# Mutating a minibinder against a SiaC family protein

An isoleucine on one of the target's strands sits at the heart of this binding site, with a helix of the binder lying across it. To one side is a helix bearing another isoleucine and several acidic residues, and to the other are loops carrying arginines. The target is a SiaC family regulatory phosphoprotein domain-containing protein from Cytophagales, and the sequence may cover just one domain of it.

Target sequence: MKNLFQAPGSYTPYVSLDQNGKFEIKGESNMEYPQQFFEPIFDWLEKFIAESKLPIQFDVKMRYYNTGTSRTLFEIFSLLEKSDSPVAVNWYASTRDTDMIDDGDGFQEDFPSLNFNVIIQREVAYE

The starting minibinder, 63 residues long: MTLDELAKEFGFDDVEDFLQEYEEYLEKGEEASENVAELFEQIYSIPKLKKAFKEVIAKRKAQ

The two are predicted to dock like this:
């Protein structure tokens, strides 16, 4: 399968899905219709989970996202739970971004079967 | 190790002293205290301490 890459746009995040199992999403997501943006990402992930036995490491470095993207992230984590291989999710949050810290803690509690790590940093590299 | 013991290693009297400095850090940024960010990072890296910390925060909000 080919790697999936999405350059960041005005309302859309950077996305990198590597066939070696290293995934990253970063920046901002403020789309009115997030389903269209995320559909190919879901299709890719479903194929990867079905065909690959490699461990997954998913790095999440979001400066901002709206409610639609929050629901999408929940669905992505739910999909990753179906993997037979180990899955680590690394949720990055700035020490001053209490909302992003709380969101990370909430996802960690929602997905106890994932190795979900909330990583606090003074400055997060969103770019 | 306890939250109070870790807070003392970072120069705070206890975890409550740390939380007061963290609130100032949120308001004033780096003008408040630089070591507050380092303690926060360490707490979140240790699951037992993170759990205890979240309980302290919850109790503090209930007051």
């Amino acid at each position: 399968m080919k790697n999936l890459f999405q350059a960041p746009g005005s309302y859309t995040p950077y996305v990198s899905l590597d066939q070696n199992g290293k995934f990253e999403i970063k920046g901002e997501s403020n789309m009115e219709y997030p389903q269209q943006f995320f559909e190919p990402i879901f299709d890719w992930l479903e194929k990867f989970i079905a065909e690959s036995k490699l461990p997954i490491q998913f790095d999440v470095k979001m400066r901002y996202y709206n409610t639609g993207t929050s629901r999408t992230l929940f669905e992505i984590f739910s999909l990753l739970e179906k993997s037979d291989s180990p899955v680590a999710v690394n949720w990055y949050a700035s020490t001053r971004d209490t909302d992003m810290i709380d969101d990370g803690d909430g996802f960690q509690e929602d997905f106890p079967s994932l190795n979900f790590n909330v990583i606090i940093q003074r400055e997060v590299a969103y770019e | 190790m306890t939250l109070d013991e870790l807070a003392k290693e970072f120069g705070f009297d206890d975890v409550e002293d740390f939380l007061q400095e963290y609130e100032e850090y949120l308001e004033k940024g780096e003008e408040a205290s630089e070591n507050v960010a380092e303690l926060f990072e360490q707490i979140y890296s240790i699951p037992k301490l993170k759990k205890a910390f979240k309980e302290v925060i919850a109790k503090r909000k209930a007051q």

Every structure here is modelled, and every verdict on binding is a prediction drawn from those models, not a measurement.

At the start, the binder's Phe40, Glu41 and Tyr44, all on helix 3, gather around that central isoleucine, the target's Ile120. Binder helix 2 meets the target near Thr95 and Arg96, while lysines on binder helix 4 reach the target's Asp105. Each round makes one mutation in the parent, meaning the best design so far.

## Round 1: E31P

The binder's Glu31 lies in the loop between helices 2 and 3 and makes no lasting contact with the target. Does E31P predict a stronger binder, a weaker one or no change?

A much weaker one is predicted, and the parent stays. The variant cannot be placed reliably on the target, so contacts offer no explanation.

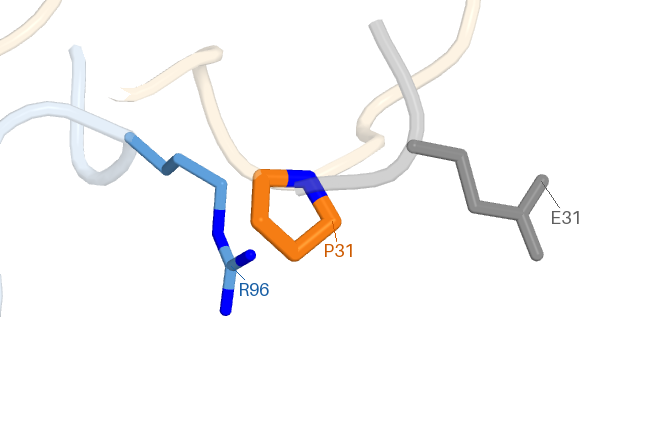
E31P overlaid on the parent's pose, with the old side chain in gray, the new one in orange and the target's Arg96 in blue. The close-ups each come from a single predicted structure, whose polar contacts are dashed; a bond that most other predictions lack is treated as absent in the text.

## Round 2: Y44F

The binder's Tyr44 rests against the target's Ile101, Asp105, Val118 and Ile120, and hydrogen bonds to Asp105. Does Y44F strengthen the modelled hold?

No, predicted binding gets far weaker, and the mutation is dropped. No dependable pose emerges. Phenylalanine lacks only the hydroxyl, which suggests that the bond to Asp105 is an important anchor.

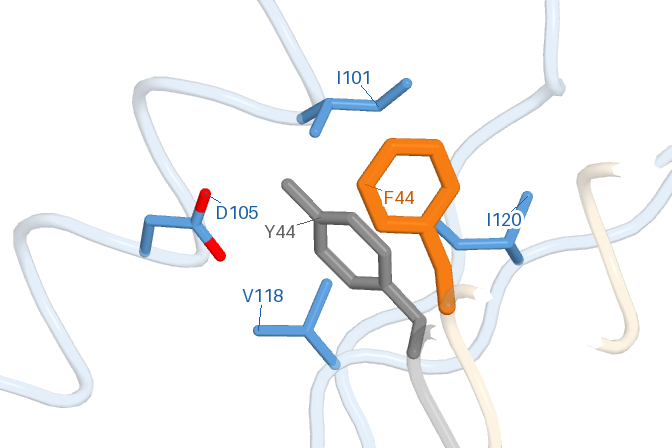
Y44F overlaid on the parent's pose, with the target's Ile101, Asp105, Val118 and Ile120.

## Round 3: F40I

One helical turn away, the binder's Phe40 covers the target's Ile101 and Ile120. Is it true that F40I would be expected to favor binding?

False: it is predicted to disfavor binding heavily, so Phe40 stays. The variant's placement is uncertain, but a short, branched side chain probably cannot fill the space of a flat ring.

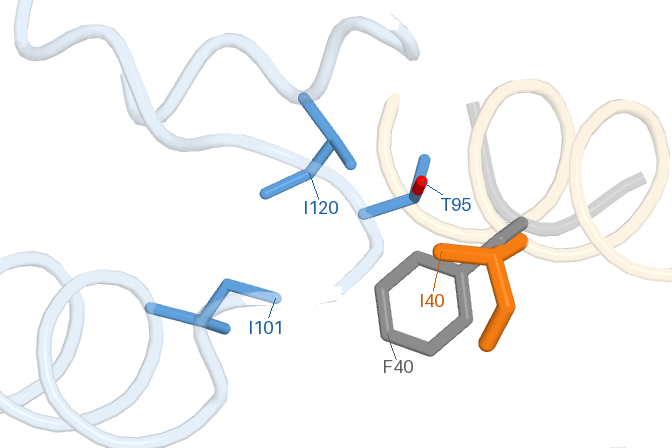
F40I beside the target's Thr95, Ile101 and Ile120.

## Round 4: E30K

Glu30, in the binder's loop, sits near another negative charge, the target's Glu123. Is predicted binding impaired when E30K reverses the charge?

Yes, it is impaired in the prediction, and the parent is kept. Lys30 only grazes the target's Arg96, while the binder's Ala32 gains a backbone hydrogen bond to the target's Arg122. With those arginines nearby, lysine may simply introduce a new repulsion.

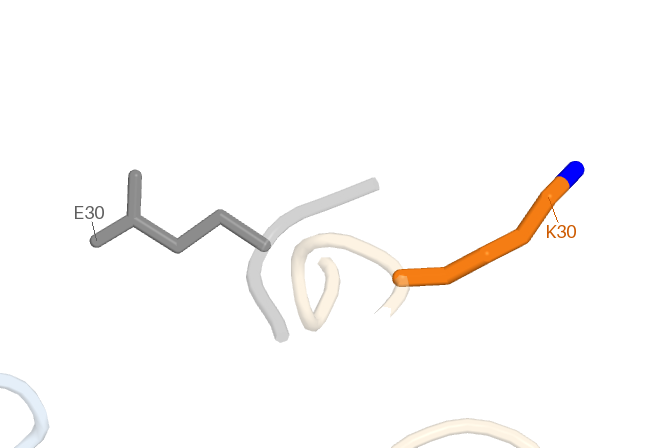
E30K, with the parent overlaid on the new pose and no target residue close enough to show.

## Round 5: F40Y

F40Y adds a hydroxyl to the binder's ring that lies over the target's Ile101 and Ile120. How does it change computed affinity?

It probably leaves computed affinity unchanged, and Phe40 is retained. Tyr40 touches the same isoleucines, and the binder's Ala32 again gains a backbone bond to the target's Arg122. The ring seems to do the work, with the hydroxyl merely tolerated.

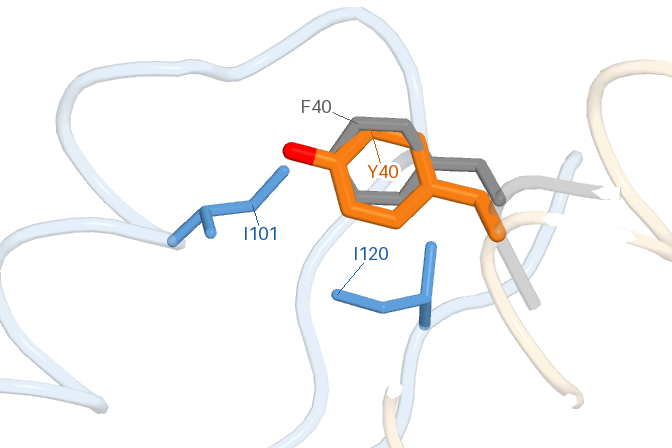
F40Y with the target's Ile101 and Ile120.

## Round 6: G29F

Gly29, in the binder's loop, just brushes the target's Arg96. Where does the prediction put G29F: stronger, weaker or unchanged?

The variant is predicted to be far weaker and is discarded. It finds no convincing position on the target. The loop may need a backbone shape that glycine adopts easily, or it may have no room for a ring.

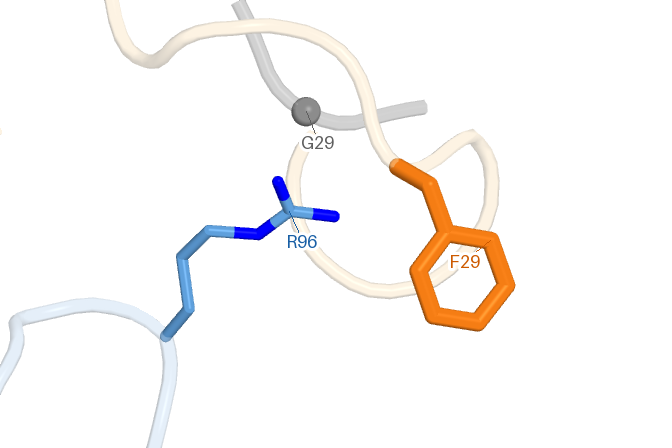
G29F next to the target's Arg96.

## Round 7: E30D

E30D shortens the binder's Glu30, the acid near the target's Glu123, while keeping its charge. Does it tighten the predicted grip?

No, modelled binding stays roughly where it was, and so does the parent. Asp30 hydrogen bonds to the target's Arg96 through its backbone, an interaction that apparently brings little net gain.

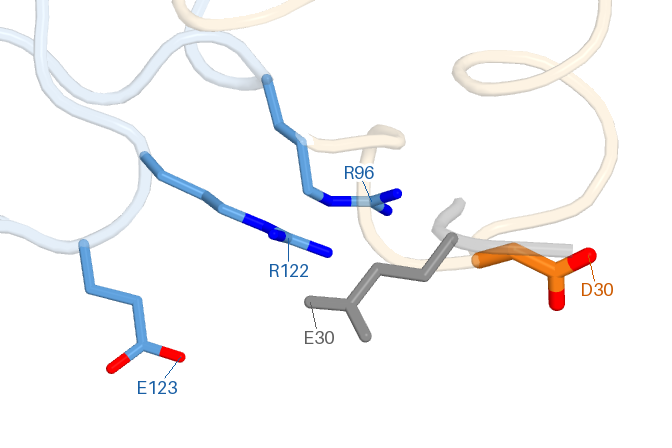
E30D with the target's Arg96, Arg122 and Glu123.

## Round 8: E41L

The binder's Glu41 lies against the target's Ile120 and Gln121 and hydrogen bonds to the backbone of Arg122. True or false: would E41L favor binding in the model?

False, it is predicted to disfavor binding and is left behind. Leu41 touches the target's Thr95 and Ile120, but the backbone bond is gone. The binder's Tyr44 also loses its bond and packing with the target's Asp105. Gains elsewhere, including a salt bridge from binder Lys54 to target Asp102, seem too little to replace those polar anchors.

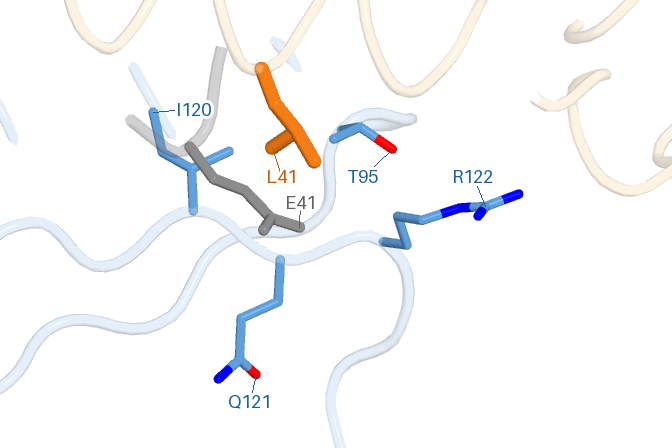
E41L among the target's Thr95, Ile120, Gln121 and Arg122.

## Round 9: K54N

Lys54, on binder helix 4, forms a salt bridge with the target's Asp105. Does K54N impair modelled binding?

Yes, predicted binding suffers, and Lys54 stays. The resulting pose is too uncertain to read, but a short, neutral asparagine cannot make the salt bridge, which is the likely cost.

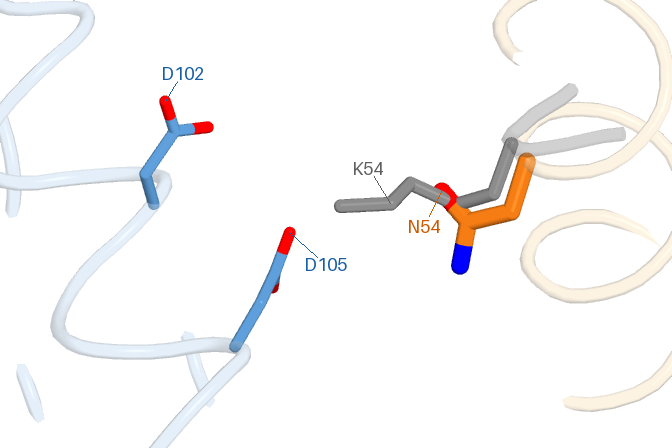
K54N with the target's Asp102 and Asp105.

## Round 10: E30Q

E30Q neutralizes the binder's Glu30, removing the like charge near the target's Glu123. What happens to predicted affinity?

Probably nothing: the prediction is about level, and the parent carries on. Gln30 makes a backbone hydrogen bond to the target's Arg96, as the binder's Ala32 does to the target's Arg122. The repulsion from Glu123 therefore seems to cost little.

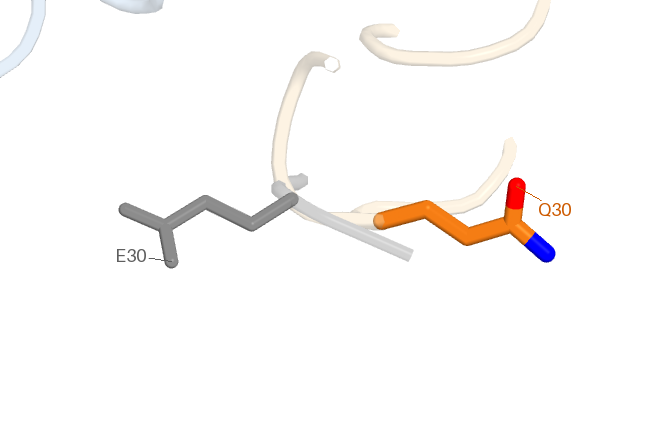
E30Q, with the parent overlaid on the new pose and no target residue near enough to appear.

## Round 11: E41N

E41N puts a shorter, neutral amide in place of the binder's Glu41, which touches the target's Ile120 and Gln121 and bonds to the Arg122 backbone. Is the expected result stronger binding, weaker binding or no change?

Stronger binding is predicted, and this design becomes the parent. Asn41 sits against the target's Ile120 and hydrogen bonds to its backbone, while the binder's Glu31 gains a salt bridge to the target's Arg122. An amide can both donate and accept hydrogen bonds, which suits an exposed strand backbone. Taken with E41L, this suggests that the position needs a polar group of suitable reach.

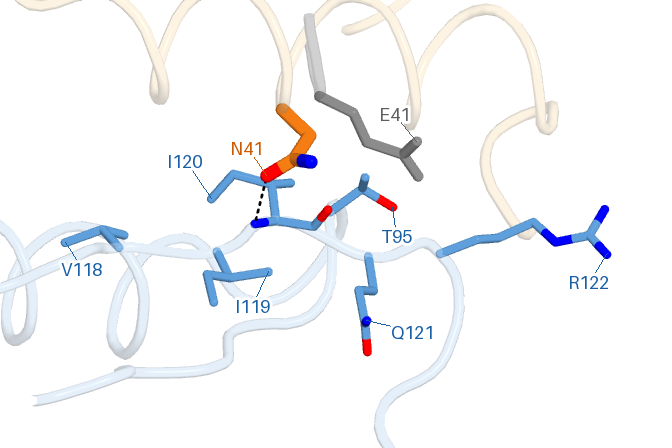
E41N with the target's Thr95 and the stretch from Val118 to Arg122.

## Round 12: A37I

In the new parent, Ala37 on binder helix 3 nestles against the target's Arg122. Does the bulkier A37I strengthen the computed hold?

No, predicted binding gets weaker, so Ala37 remains. Ile37 touches the target's Thr95 as well as Arg122, and the binder's Tyr25 picks up contacts with Thr95 and Arg96. However, binder Tyr22 loses its packing against Thr95, and binder Phe40 comes off the target's Ile101. The extra bulk may wedge the helix away from the hydrophobic patch.

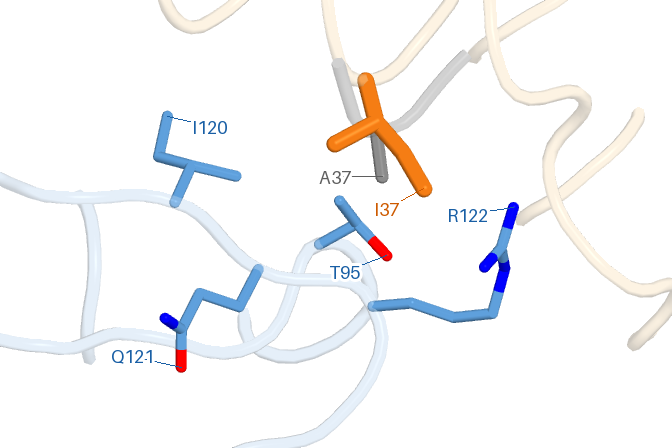
A37I with the target's Thr95, Ile120, Gln121 and Arg122.

## Round 13: E31P

The binder's Glu31 now forms a salt bridge with the target's Arg122, but also presses against the like-charged Glu123. Is it true that E31P would favor predicted binding in this parent?

True: modelled binding improves, and Pro31 joins Asn41 in the parent. The proline lies against the target's Arg96 and Arg122, although the salt bridges to Arg122 from binder Glu31 and Glu34 both disappear.

The same mutation fares very badly in round 1, and the two backgrounds differ only by E41N. Plausibly, Asn41 seats the binder so that a rigid, uncharged ring can fit against the arginines. A mutation's value can depend on what precedes it.

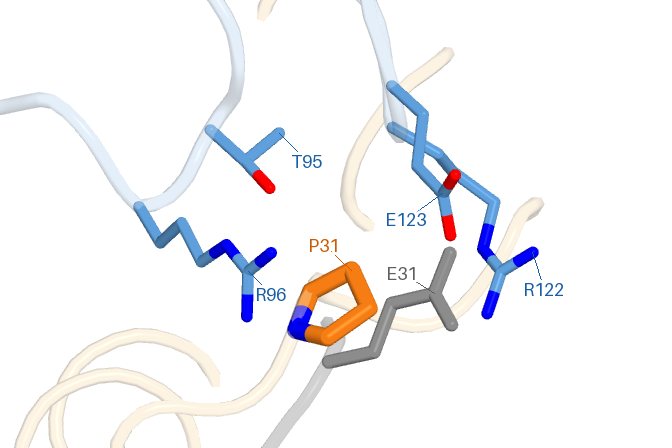
E31P with the target's Thr95, Arg96, Arg122 and Glu123.

## Round 14: N35K

Asn35, on binder helix 3, has no consistent contact with the target. Is computed binding harmed by N35K?

No, it is predicted to be preserved, and the parent is unchanged. Lys35 finds no regular partner either, so the position probably lies outside the working interface.

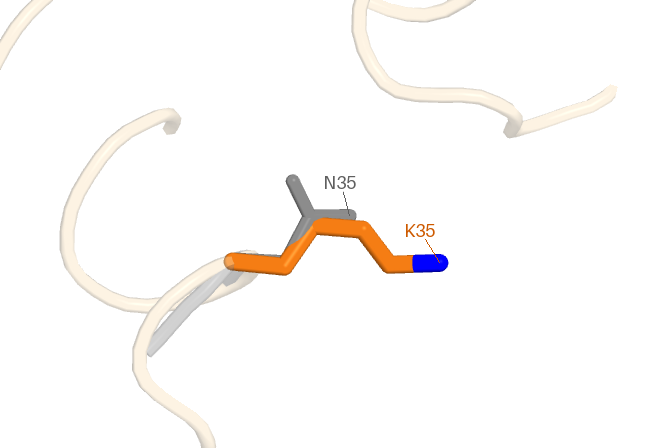
N35K, with no target residue close enough to show.

## Round 15: F40M

The binder's Phe40 still spans the target's Ile101 and Ile120. How does F40M, with its flexible chain, change expected affinity?

It probably lowers expected affinity, and it is not kept. Met40 holds on to Ile120 but loses Ile101, suggesting that a slender chain cannot cover the patch as a ring does.

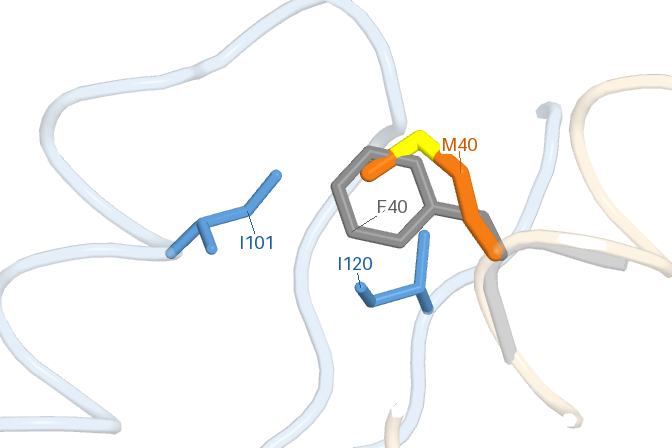
F40M with the target's Ile101 and Ile120.

## Round 16: F40L

F40L offers the target's Ile101 and Ile120 a branched side chain in place of the binder's ring. Should we expect a stronger binder, a weaker one or no change?

A weaker one is predicted, and Phe40 stays. Leu40 reaches only Ile120, and the binder's Tyr44 loses its bond to the target's Asp105 and its contact with Val118. The helix 4 lysines gain contacts with the target's Asp105 and Glu109, apparently without compensating. Shape seems to matter here as well as hydrophobicity.

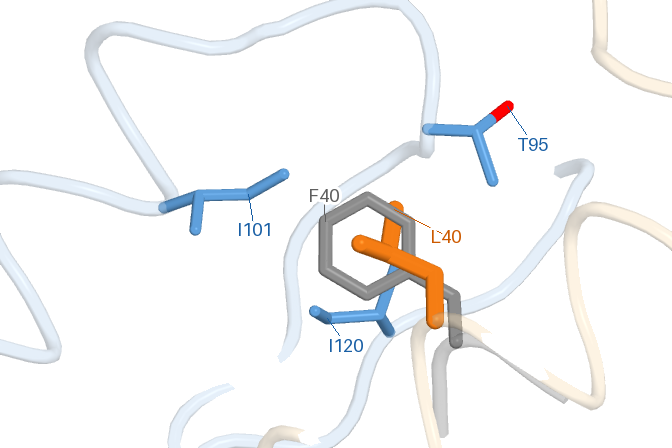
F40L with the target's Thr95, Ile101 and Ile120.

## Round 17: A37I

With Pro31 in place, the binder's Ala37 still rests against the target's Arg122. Does A37I strengthen the modelled hold in this setting?

No, predicted binding gets far weaker, and the mutation is rejected. Ile37 keeps the Arg122 contact, and binder Lys54 gains a salt bridge to target Asp102. But the binder's Pro31, Glu34 and Phe40 lose their packing against the target's Arg96, Arg122 and Ile101, respectively. As in round 12, the larger side chain appears to push its neighbors out of place.

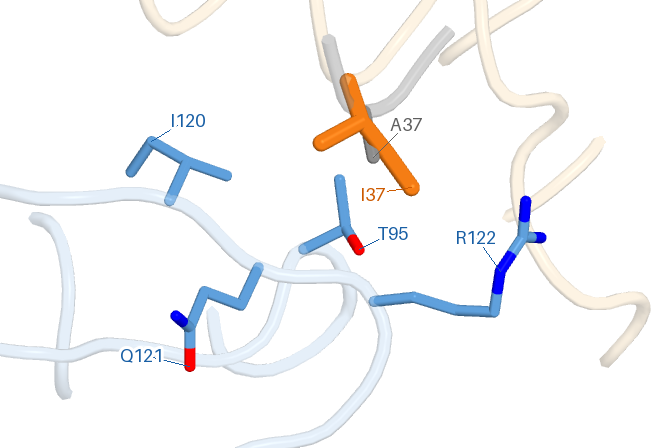
A37I shown with the target's Thr95, Ile120, Gln121 and Arg122.

## The final design: E31P and E41N

The best design comes from round 13 and carries E41N and E31P. It is predicted to bind far better than the start, and its interface is modelled with confidence.

Final sequence: MTLDELAKEFGFDDVEDFLQEYEEYLEKGEPASENVAELFNQIYSIPKLKKAFKEVIAKRKAQ

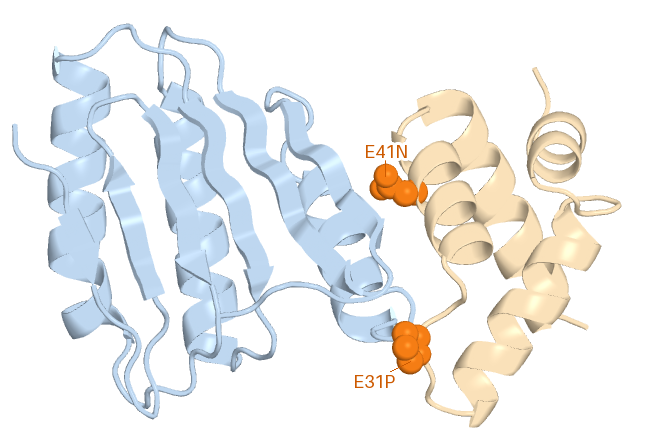
The final complex, with the target in pale blue, the binder in pale orange and the side chains from E31P and E41N as orange spheres.

## What this target wants from a binder

The predictions favor an aromatic core on binder helix 3. Position 40 does best with phenylalanine or tyrosine spanning the target's Ile101 and Ile120, while isoleucine, leucine and methionine all fall short. Position 44 favors tyrosine, whose hydroxyl reaches the target's Asp105. The binder's Lys54 pairs with that same acid and is worth keeping. Its Lys50 does so too, though that position is untested, as are Tyr22 and Leu26, which meet the target's Thr95, Arg96 and Thr98.

Beside the target's strand, the models prefer asparagine at binder position 41, bonded to the Ile120 backbone, over glutamate or leucine. With Asn41 present, they favor proline at binder position 31, against the target's Arg96 and Arg122.

Binder position 35 tolerates lysine, and position 30 accepts either acid or glutamine. The predictions argue against lysine at 30 and against bulk at 29 and 37, where glycine and alanine do better than the larger residues tried.